The target is a glutaredoxin domain-containing protein from leotiomyceta.

Target sequence: MTVPKNKDDAPKEKEQAPETDDHAEAKDELNAILKRAPIIVFSKSYCPFSAKAKSILLKKYSIVPEPYVVELDHHKLGRALQSVLGESTGRRTVPNVLVNGKSIGGGDDVSALDQEDQLASTLKNLGGKWIQEVTRKNQEE

Starting antibody Fv, with heavy (H:) and light (L:) chains each numbered sequentially: VH: QVQLVQSGAEVKKPGSSVKVSCKAFGGSVSKLIISWVRQAPGQGLEWMGRIVPALGEINYAQKFQGRVTLIADKSTNTAYMELSSLRSEDTAVYYCAGEEVRDDSGTFDIWGQGTMVTVSS VL: DIQMTQSPSSLSASVGDRVTITCRASQGIGYNLAWYQQKPEKAPKSLIYAADELQSGVPSRFSGSGSGTDFTLTISSLQPEDFATYYCQQFGLYTLTFGGGTKVEIK

Predicted structure:
Amino acid sequence: MTVPKNKDDAPKEKEQAPETDDHAEAKDELNAILKRAPIIVFSKSYCPFSAKAKSILLKKYSIVPEPYVVELDHHKLGRALQSVLGESTGRRTVPNVLVNGKSIGGGDDVSALDQEDQLASTLKNLGGKWIQEVTRKNQEE
Amino acid sequence: QVQLVQSGAEVKKPGSSVKVSCKAFGGSVSKLIISWVRQAPGQGLEWMGRIVPALGEINYAQKFQGRVTLIADKSTNTAYMELSSLRSEDTAVYYCAGEEVRDDSGTFDIWGQGTMVTVSS
Amino acid sequence: DIQMTQSPSSLSASVGDRVTITCRASQGIGYNLAWYQQKPEKAPKSLIYAADELQSGVPSRFSGSGSGTDFTLTISSLQPEDFATYYCQQFGLYTLTFGGGTKVEIK
Repeated sequence: MTVPKNKDDAPKEKEQAPETDDHAEAKDELNAILKRAPIIVFSKSYCPFSAKAKSILLKKYSIVPEPYVVELDHHKLGRALQSVLGESTGRRTVPNVLVNGKSIGGGDDVSALDQEDQLASTLKNLGGKWIQEVTRKNQEE
Repeated sequence: QVQLVQSGAEVKKPGSSVKVSCKAFGGSVSKLIISWVRQAPGQGLEWMGRIVPALGEINYAQKFQGRVTLIADKSTNTAYMELSSLRSEDTAVYYCAGEEVRDDSGTFDIWGQGTMVTVSS
Repeated sequence: DIQMTQSPSSLSASVGDRVTITCRASQGIGYNLAWYQQKPEKAPKSLIYAADELQSGVPSRFSGSGSGTDFTLTISSLQPEDFATYYCQQFGLYTLTFGGGTKVEIK
């Protein structure tokens, strides 16, 4: 990963290139997405770690309001959104699971919290009053 | 930089099995998504399946379902592909190909050197 | 399963020519397409990921375009070292599929 050295790669004055229309739109879109639910899963449809995070959050747990999934590889602004997420959360990779706009990590982080029986409490603590329910489901078969 | 090094060429009889190894150097096999791709002489690339060692998940191409087994052994840092009930049309170069989990590009940017498997009577 | 139809299957071109290779998916795949270069008796090399993103170290004369079902690899000015076979590949969670390949020969 070369990106921990991003401070070394960028010019100091106007560190970022002039903001593109897509980048400005992505900031607005991110704000709109964050209003859809307390838990947002930024994902790519082909990513097995994204699939694992979604399985835990949507199948293994009953969460109200339901986590909202954004498939970046199918989103018109997906590439720009991923860039903006890197800037705002420090995490550019997928999955990126946000609770009230704060990243709790990727698929391995969600899986670890689940295995340690800490996922529900973590989601409730960060989601606050917006989260109405987080319970582990009993799934047949 | 992670490198994948495969086992040597093999000559096999029809009906037998082959197990090709793919050892990772410069990184852990647990940080890779590893696919197996074969290429018959003069033919194109054919995806056989993939394994995600960190998740213990495997997906096979339907054509090979039931004949191919993918294994990742974290203790030896080695992935394996075993193909059973070999036929002459299984004569091919077999590649292991990887993507670092953190890369999230969906593409194979790490390739083994290939293993020629010849199936002849 | 998603089928990838790649064309042409072969072409001959001169150094300096603009070369265009196309790939069509049997159903929409978003941007989930890669391009590979393979020289004889060598493993494939990744050129393009996510339809149009250049891999590190790949010359800028290579470019990719397209989304959905129709994709294009372009070499703006063919060089002697570009004499190779090119493959597209779609990738999804459960299945990955290569195109049939395009052999580029120097005329």

Every structure and effect described here came from comparing computed predictions, and none was measured.

The first step changed A to F at position H:54, A to T at L:51 and E to R at L:53. H:A54 had packed against the target's F49, while the other two grazed R79. As I read the prediction, this was a loss for binding. H:F54 kept F49 and reached D108, which also formed a salt bridge with H:R102. But L:R53 put a positive charge beside R79, and that repulsion may have outweighed the new contacts.

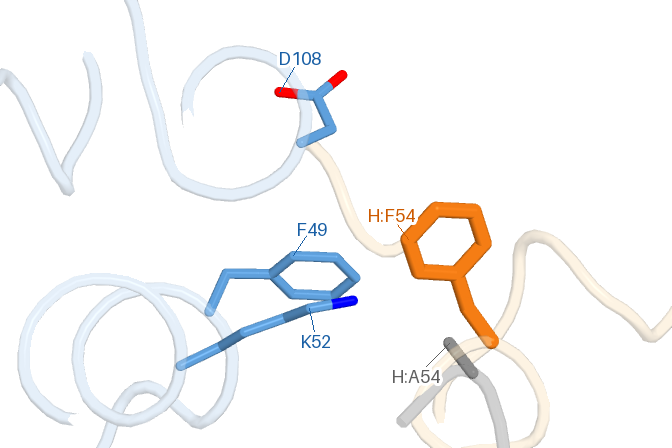
A to F at H:54 near F49, K52 and D108, with the old side chain gray, the new one orange and target residues blue. Throughout, dashed lines are the polar contacts of just the one model drawn; the text goes by what most predictions agree on, which may be fewer bonds.

Next came I to V at H:33 and F to W at L:91. The isoleucine had rested on P48 and F49, the phenylalanine on Y46. The computed verdict was detrimental. L:W91 still met Y46, but valine, one carbon shorter, lost steady contact with the target. I suspect that missing hydrophobic packing, though the bulkier tryptophan could have contributed.

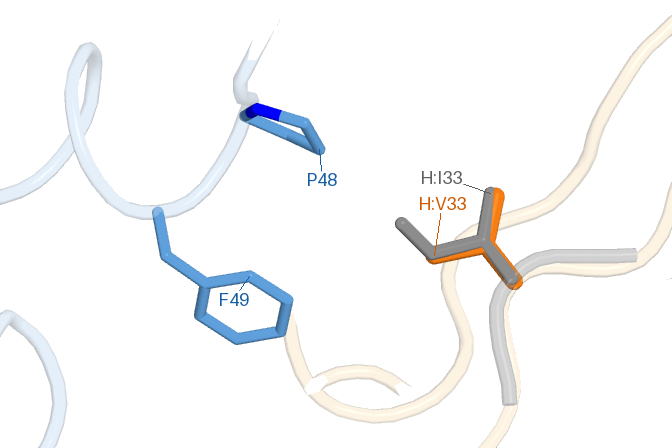
I to V at H:33, with P48 and F49.

The third step changed G to Y at L:30, E to Y at L:53 and Q to E at L:55. The glycine had brushed D73 and H74, the glutamate had brushed R79, and the glutamine had no lasting contact. Predicted binding was up, and this became the current lead. In a shifted pose, L:Y30 packed on H74, L:Y53 packed against and hydrogen-bonded to R79, and H:D104 added packing on K44. L:E55 stayed out of contact. Tyrosine offers both a flat face and a hydroxyl, so the two rings plausibly turned glancing contacts into useful ones.

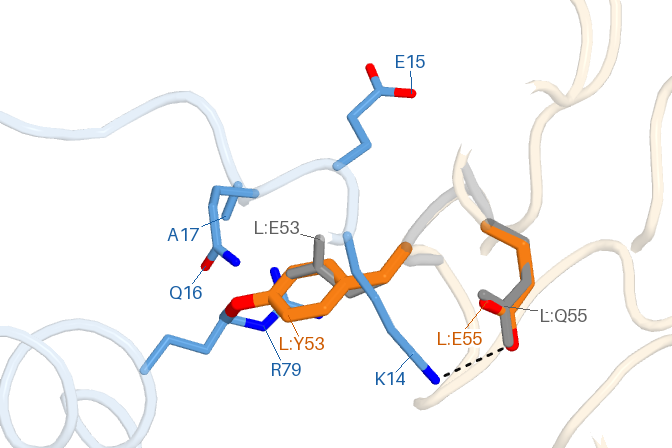
E to Y at L:53 and Q to E at L:55 near R79 and K14 through A17, with the old binder laid onto the new pose.

R to W at H:102 replaced a side chain that only skimmed T93. The change was modelled as binding-neutral, and the lead stood. Tryptophan packed on V3 and K5, near the target's N-terminus; a chain end may be too mobile to reward such contacts.

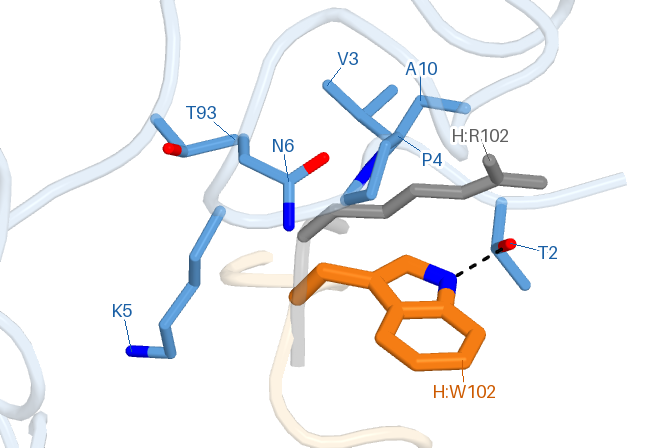
R to W at H:102, with T93 and the stretch from T2 to N6.

Step five combined N to E at L:32, Y to D at L:49 and Y to L at L:53. L:N32 had packed on Y46 and hydrogen-bonded to D73, L:Y53 had held R79, and the framework residue L:Y49 had no steady partner. The variant's predicted grip loosened sharply. L:E32 set its negative charge against D73, L:L53 only grazed K14 and R79, and L:D49 found no partner. The pose moved, and H:D104 lost its packing on K44 and its hold on V94. Repulsion and lost anchoring probably compounded each other.

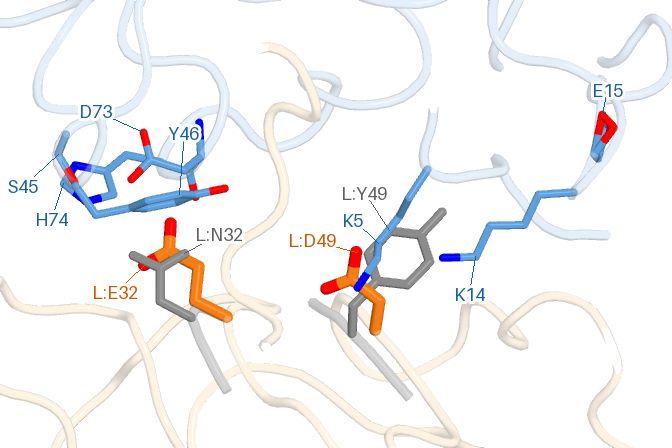
N to E at L:32 and Y to D at L:49, with target residues including K14, Y46 and D73.

L to K at L:54 altered a residue with no stable contact. To my eye, the prediction made it a non-event for binding. The lysine just reached K14 and H:D104 lost its packing on K44, but neither seemed to matter much.

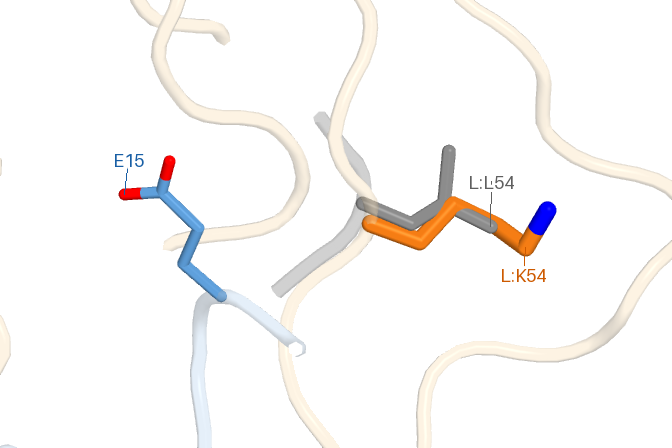
L to K at L:54, with E15.

The seventh step changed Y to E at L:31, which lightly touched D73, and F to I at L:91, which packed on Y46. The modelled verdict was beneficial, and both changes entered the current lead. The pose shifted, yet L:E31 still skimmed D73 and L:I91 still packed on Y46. Those contacts did not explain the gain, and neither change could be credited alone.

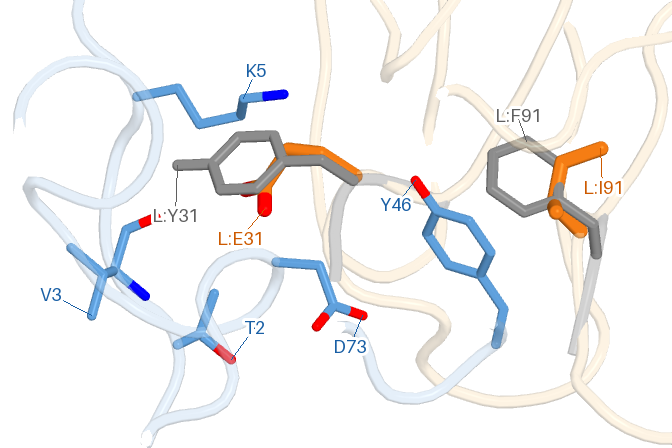
Y to E at L:31 and F to I at L:91, with target residues including Y46 and D73.

Then came R to S at H:50 and T to I at H:107, where the old residues had marginal contact with P48 and K14, respectively. Computed binding was flat, so neither was kept. The pose shifted and both contacts vanished, suggesting that they had contributed little.

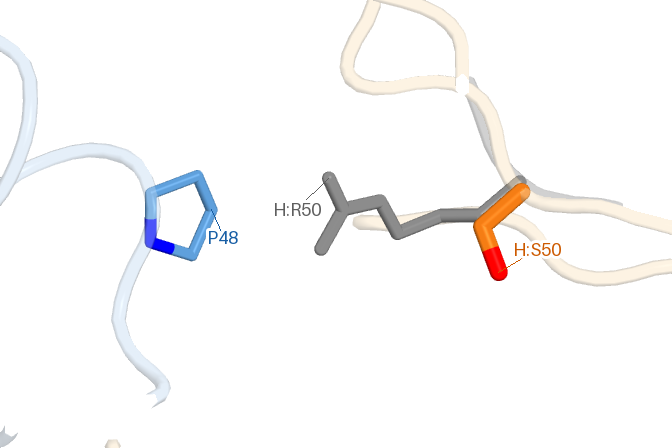
R to S at H:50, with P48.

Step nine changed E to Y at H:57, R to D at H:102 and L to F at L:96. H:E57 had grazed P48 and K52, H:R102 had grazed T93, and L:L96 had no regular contact. The set was predicted to be binding-neutral and was left behind. Despite a shifted pose, the contacts at these positions stayed the same. Having accepted both tryptophan and a reversed charge, H:102 looked permissive.

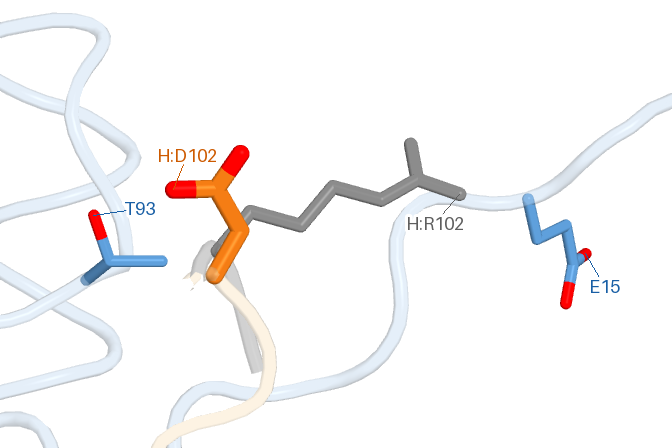
R to D at H:102, with E15 and T93.

The tenth step changed V to D at H:101, D to G at H:104 and I back to F at L:91. H:V101 had packed on F49, and L:I91 on Y46. H:D104 had packed on K44 and V94, formed a salt bridge with K44, and hydrogen-bonded to Q82, Y46 and the V94 backbone. The modelled grip loosened. Glycine kept only the bond from its backbone to Y46, H:D101 left F49, and L:F91 stayed on Y46. In the shifted pose, L:N32 lost its packing on D73, while H:R102 gained a backbone bond to V94 and a salt bridge to D108. These apparently could not make up for the lost polar network and hydrophobic contact.

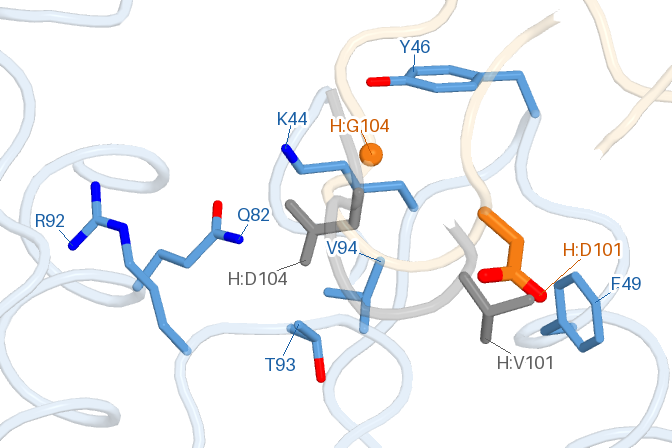
D to G at H:104 and V to D at H:101, with target residues including K44, Y46, F49, Q82 and V94.

S to G at H:105 was paired with I to L at L:91. The serine had hydrogen-bonded to K14 and, through its backbone, to Y46, on which the isoleucine packed. I read this prediction as a loss for binding. The pose moved, glycine lost both bonds and leucine hardly reached Y46, although L:E31 gained a salt bridge with R79. Both changes weakened contact with Y46, perhaps through a floppier loop and a poorer side-chain fit.

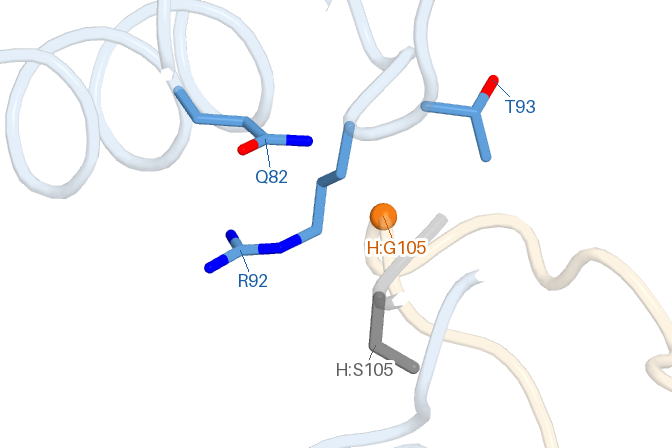
S to G at H:105 near Q82, R92 and T93, with the old binder laid onto the new pose.

Step twelve tried E to Y at H:57 alone, replacing the glutamate that brushed P48 and K52. The computed verdict was strongly detrimental. The variant could not be placed reliably on the target, leaving no contacts to interpret. The same change had been tolerated in step nine, so its effect may have depended on the accompanying changes.

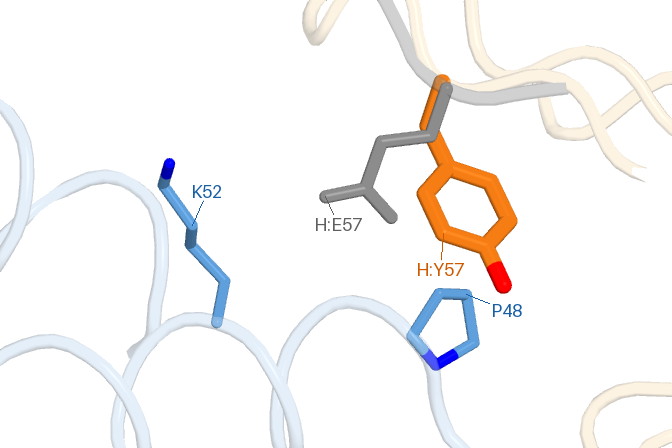
E to Y at H:57 near P48 and K52, with the variant laid onto the earlier design's pose.

The next step changed N to D at L:32, Y to A at L:53 and L to M at L:54. The asparagine had packed on Y46 and D73 and hydrogen-bonded to D73, the tyrosine had engaged R79, and the leucine had no steady contact. Predicted binding was flat, and the lead was unchanged. In a shifted pose, L:D32 kept its packing and hydrogen-bonded to S45, perhaps offsetting its repulsion from D73. L:A53 only brushed R79, and L:M54 remained unengaged. So neither an acid at L:32 nor losing L:Y53 was necessarily costly, which cautioned against a simple reading of step five.

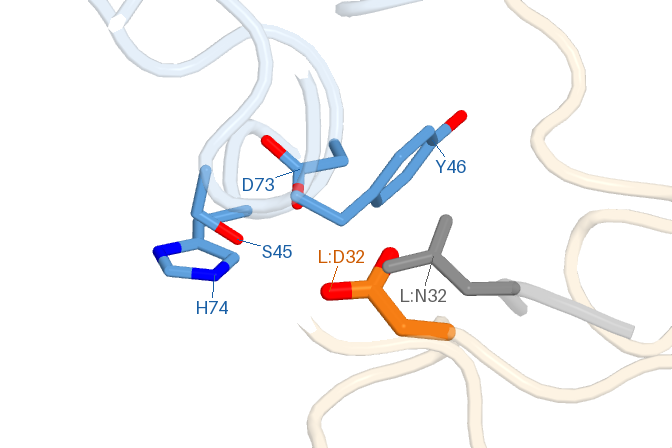
N to D at L:32, with S45, Y46, D73 and H74.

E to H at H:99 changed a CDR-H3 residue with no consistent target contact. It was a predicted gain for binding and became part of the current lead. The pose shifted, but histidine made no steady contact either. Removing the charge may have altered how the loop sat, though the contacts offered no explanation.

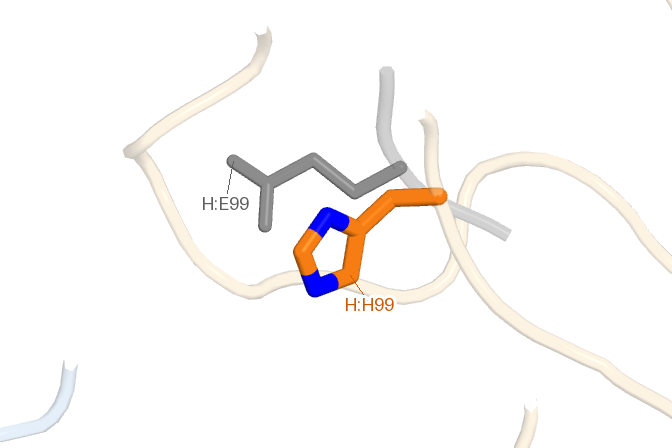
E to H at H:99, with no target residue close enough to be drawn.

G to N at L:92 added a side chain where glycine had lightly touched Y46. The variant's computed grip loosened greatly. Asparagine only skimmed S45, Y46 and H74. The pose moved, and although H:D104 gained a backbone hydrogen bond to K44, L:L93 lost its packing on Y46, P48 and A51. Glycine probably allowed the close approach or backbone shape that seated this leucine.

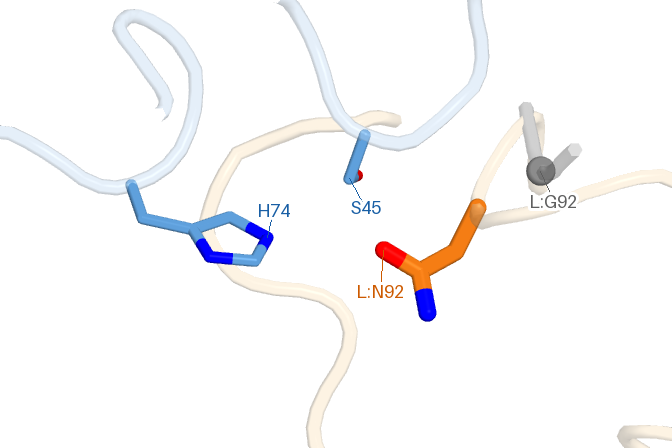
G to N at L:92 near S45 and H74, with the old binder laid onto the new pose.

The best design was therefore the lead from step fourteen, carrying L:Y30, L:E31, L:Y53, L:E55, L:I91 and H:H99. It was predicted to bind far better than the start, with a confidently modelled interface.

Its sequence: VH: QVQLVQSGAEVKKPGSSVKVSCKAFGGSVSKLIISWVRQAPGQGLEWMGRIVPALGEINYAQKFQGRVTLIADKSTNTAYMELSSLRSEDTAVYYCAGHEVRDDSGTFDIWGQGTMVTVSS VL: DIQMTQSPSSLSASVGDRVTITCRASQGIYENLAWYQQKPEKAPKSLIYAADYLESGVPSRFSGSGSGTDFTLTISSLQPEDFATYYCQQIGLYTLTFGGGTKVEIK

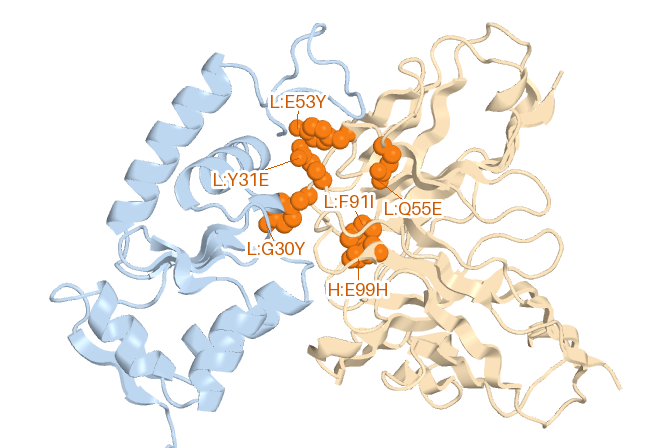
The final complex, with the target pale blue, the binder pale orange and side chains that differ from the start as orange spheres.

For this target, the predictions favored hydrophobic side chains over P48 and F49, supplied by H:I33, H:V52, H:A54, H:L55 and H:V101. They favored an aspartate at H:104, linking K44, Q82 and V94, and a well-enclosed Y46, held by L:N32, L:I91, L:L93 and the backbones of H:D104 and H:S105. Tyrosines suited the flank, with L:Y30 on H74, L:Y53 on R79 and L:Y49 hydrogen-bonding to R79 in the final model, although L:Y53 appeared replaceable. Histidine was preferred to glutamate at H:99, for reasons the contacts left open.

The clearest things to avoid were asparagine in place of glycine at L:92 and tyrosine on its own at H:57. With less certainty, because the changes came in groups, the predictions also disfavored shortening H:I33, putting a charge at H:101, placing glycine at H:104 or H:105, and setting arginine at L:53 against R79 or glutamate at L:32 against D73.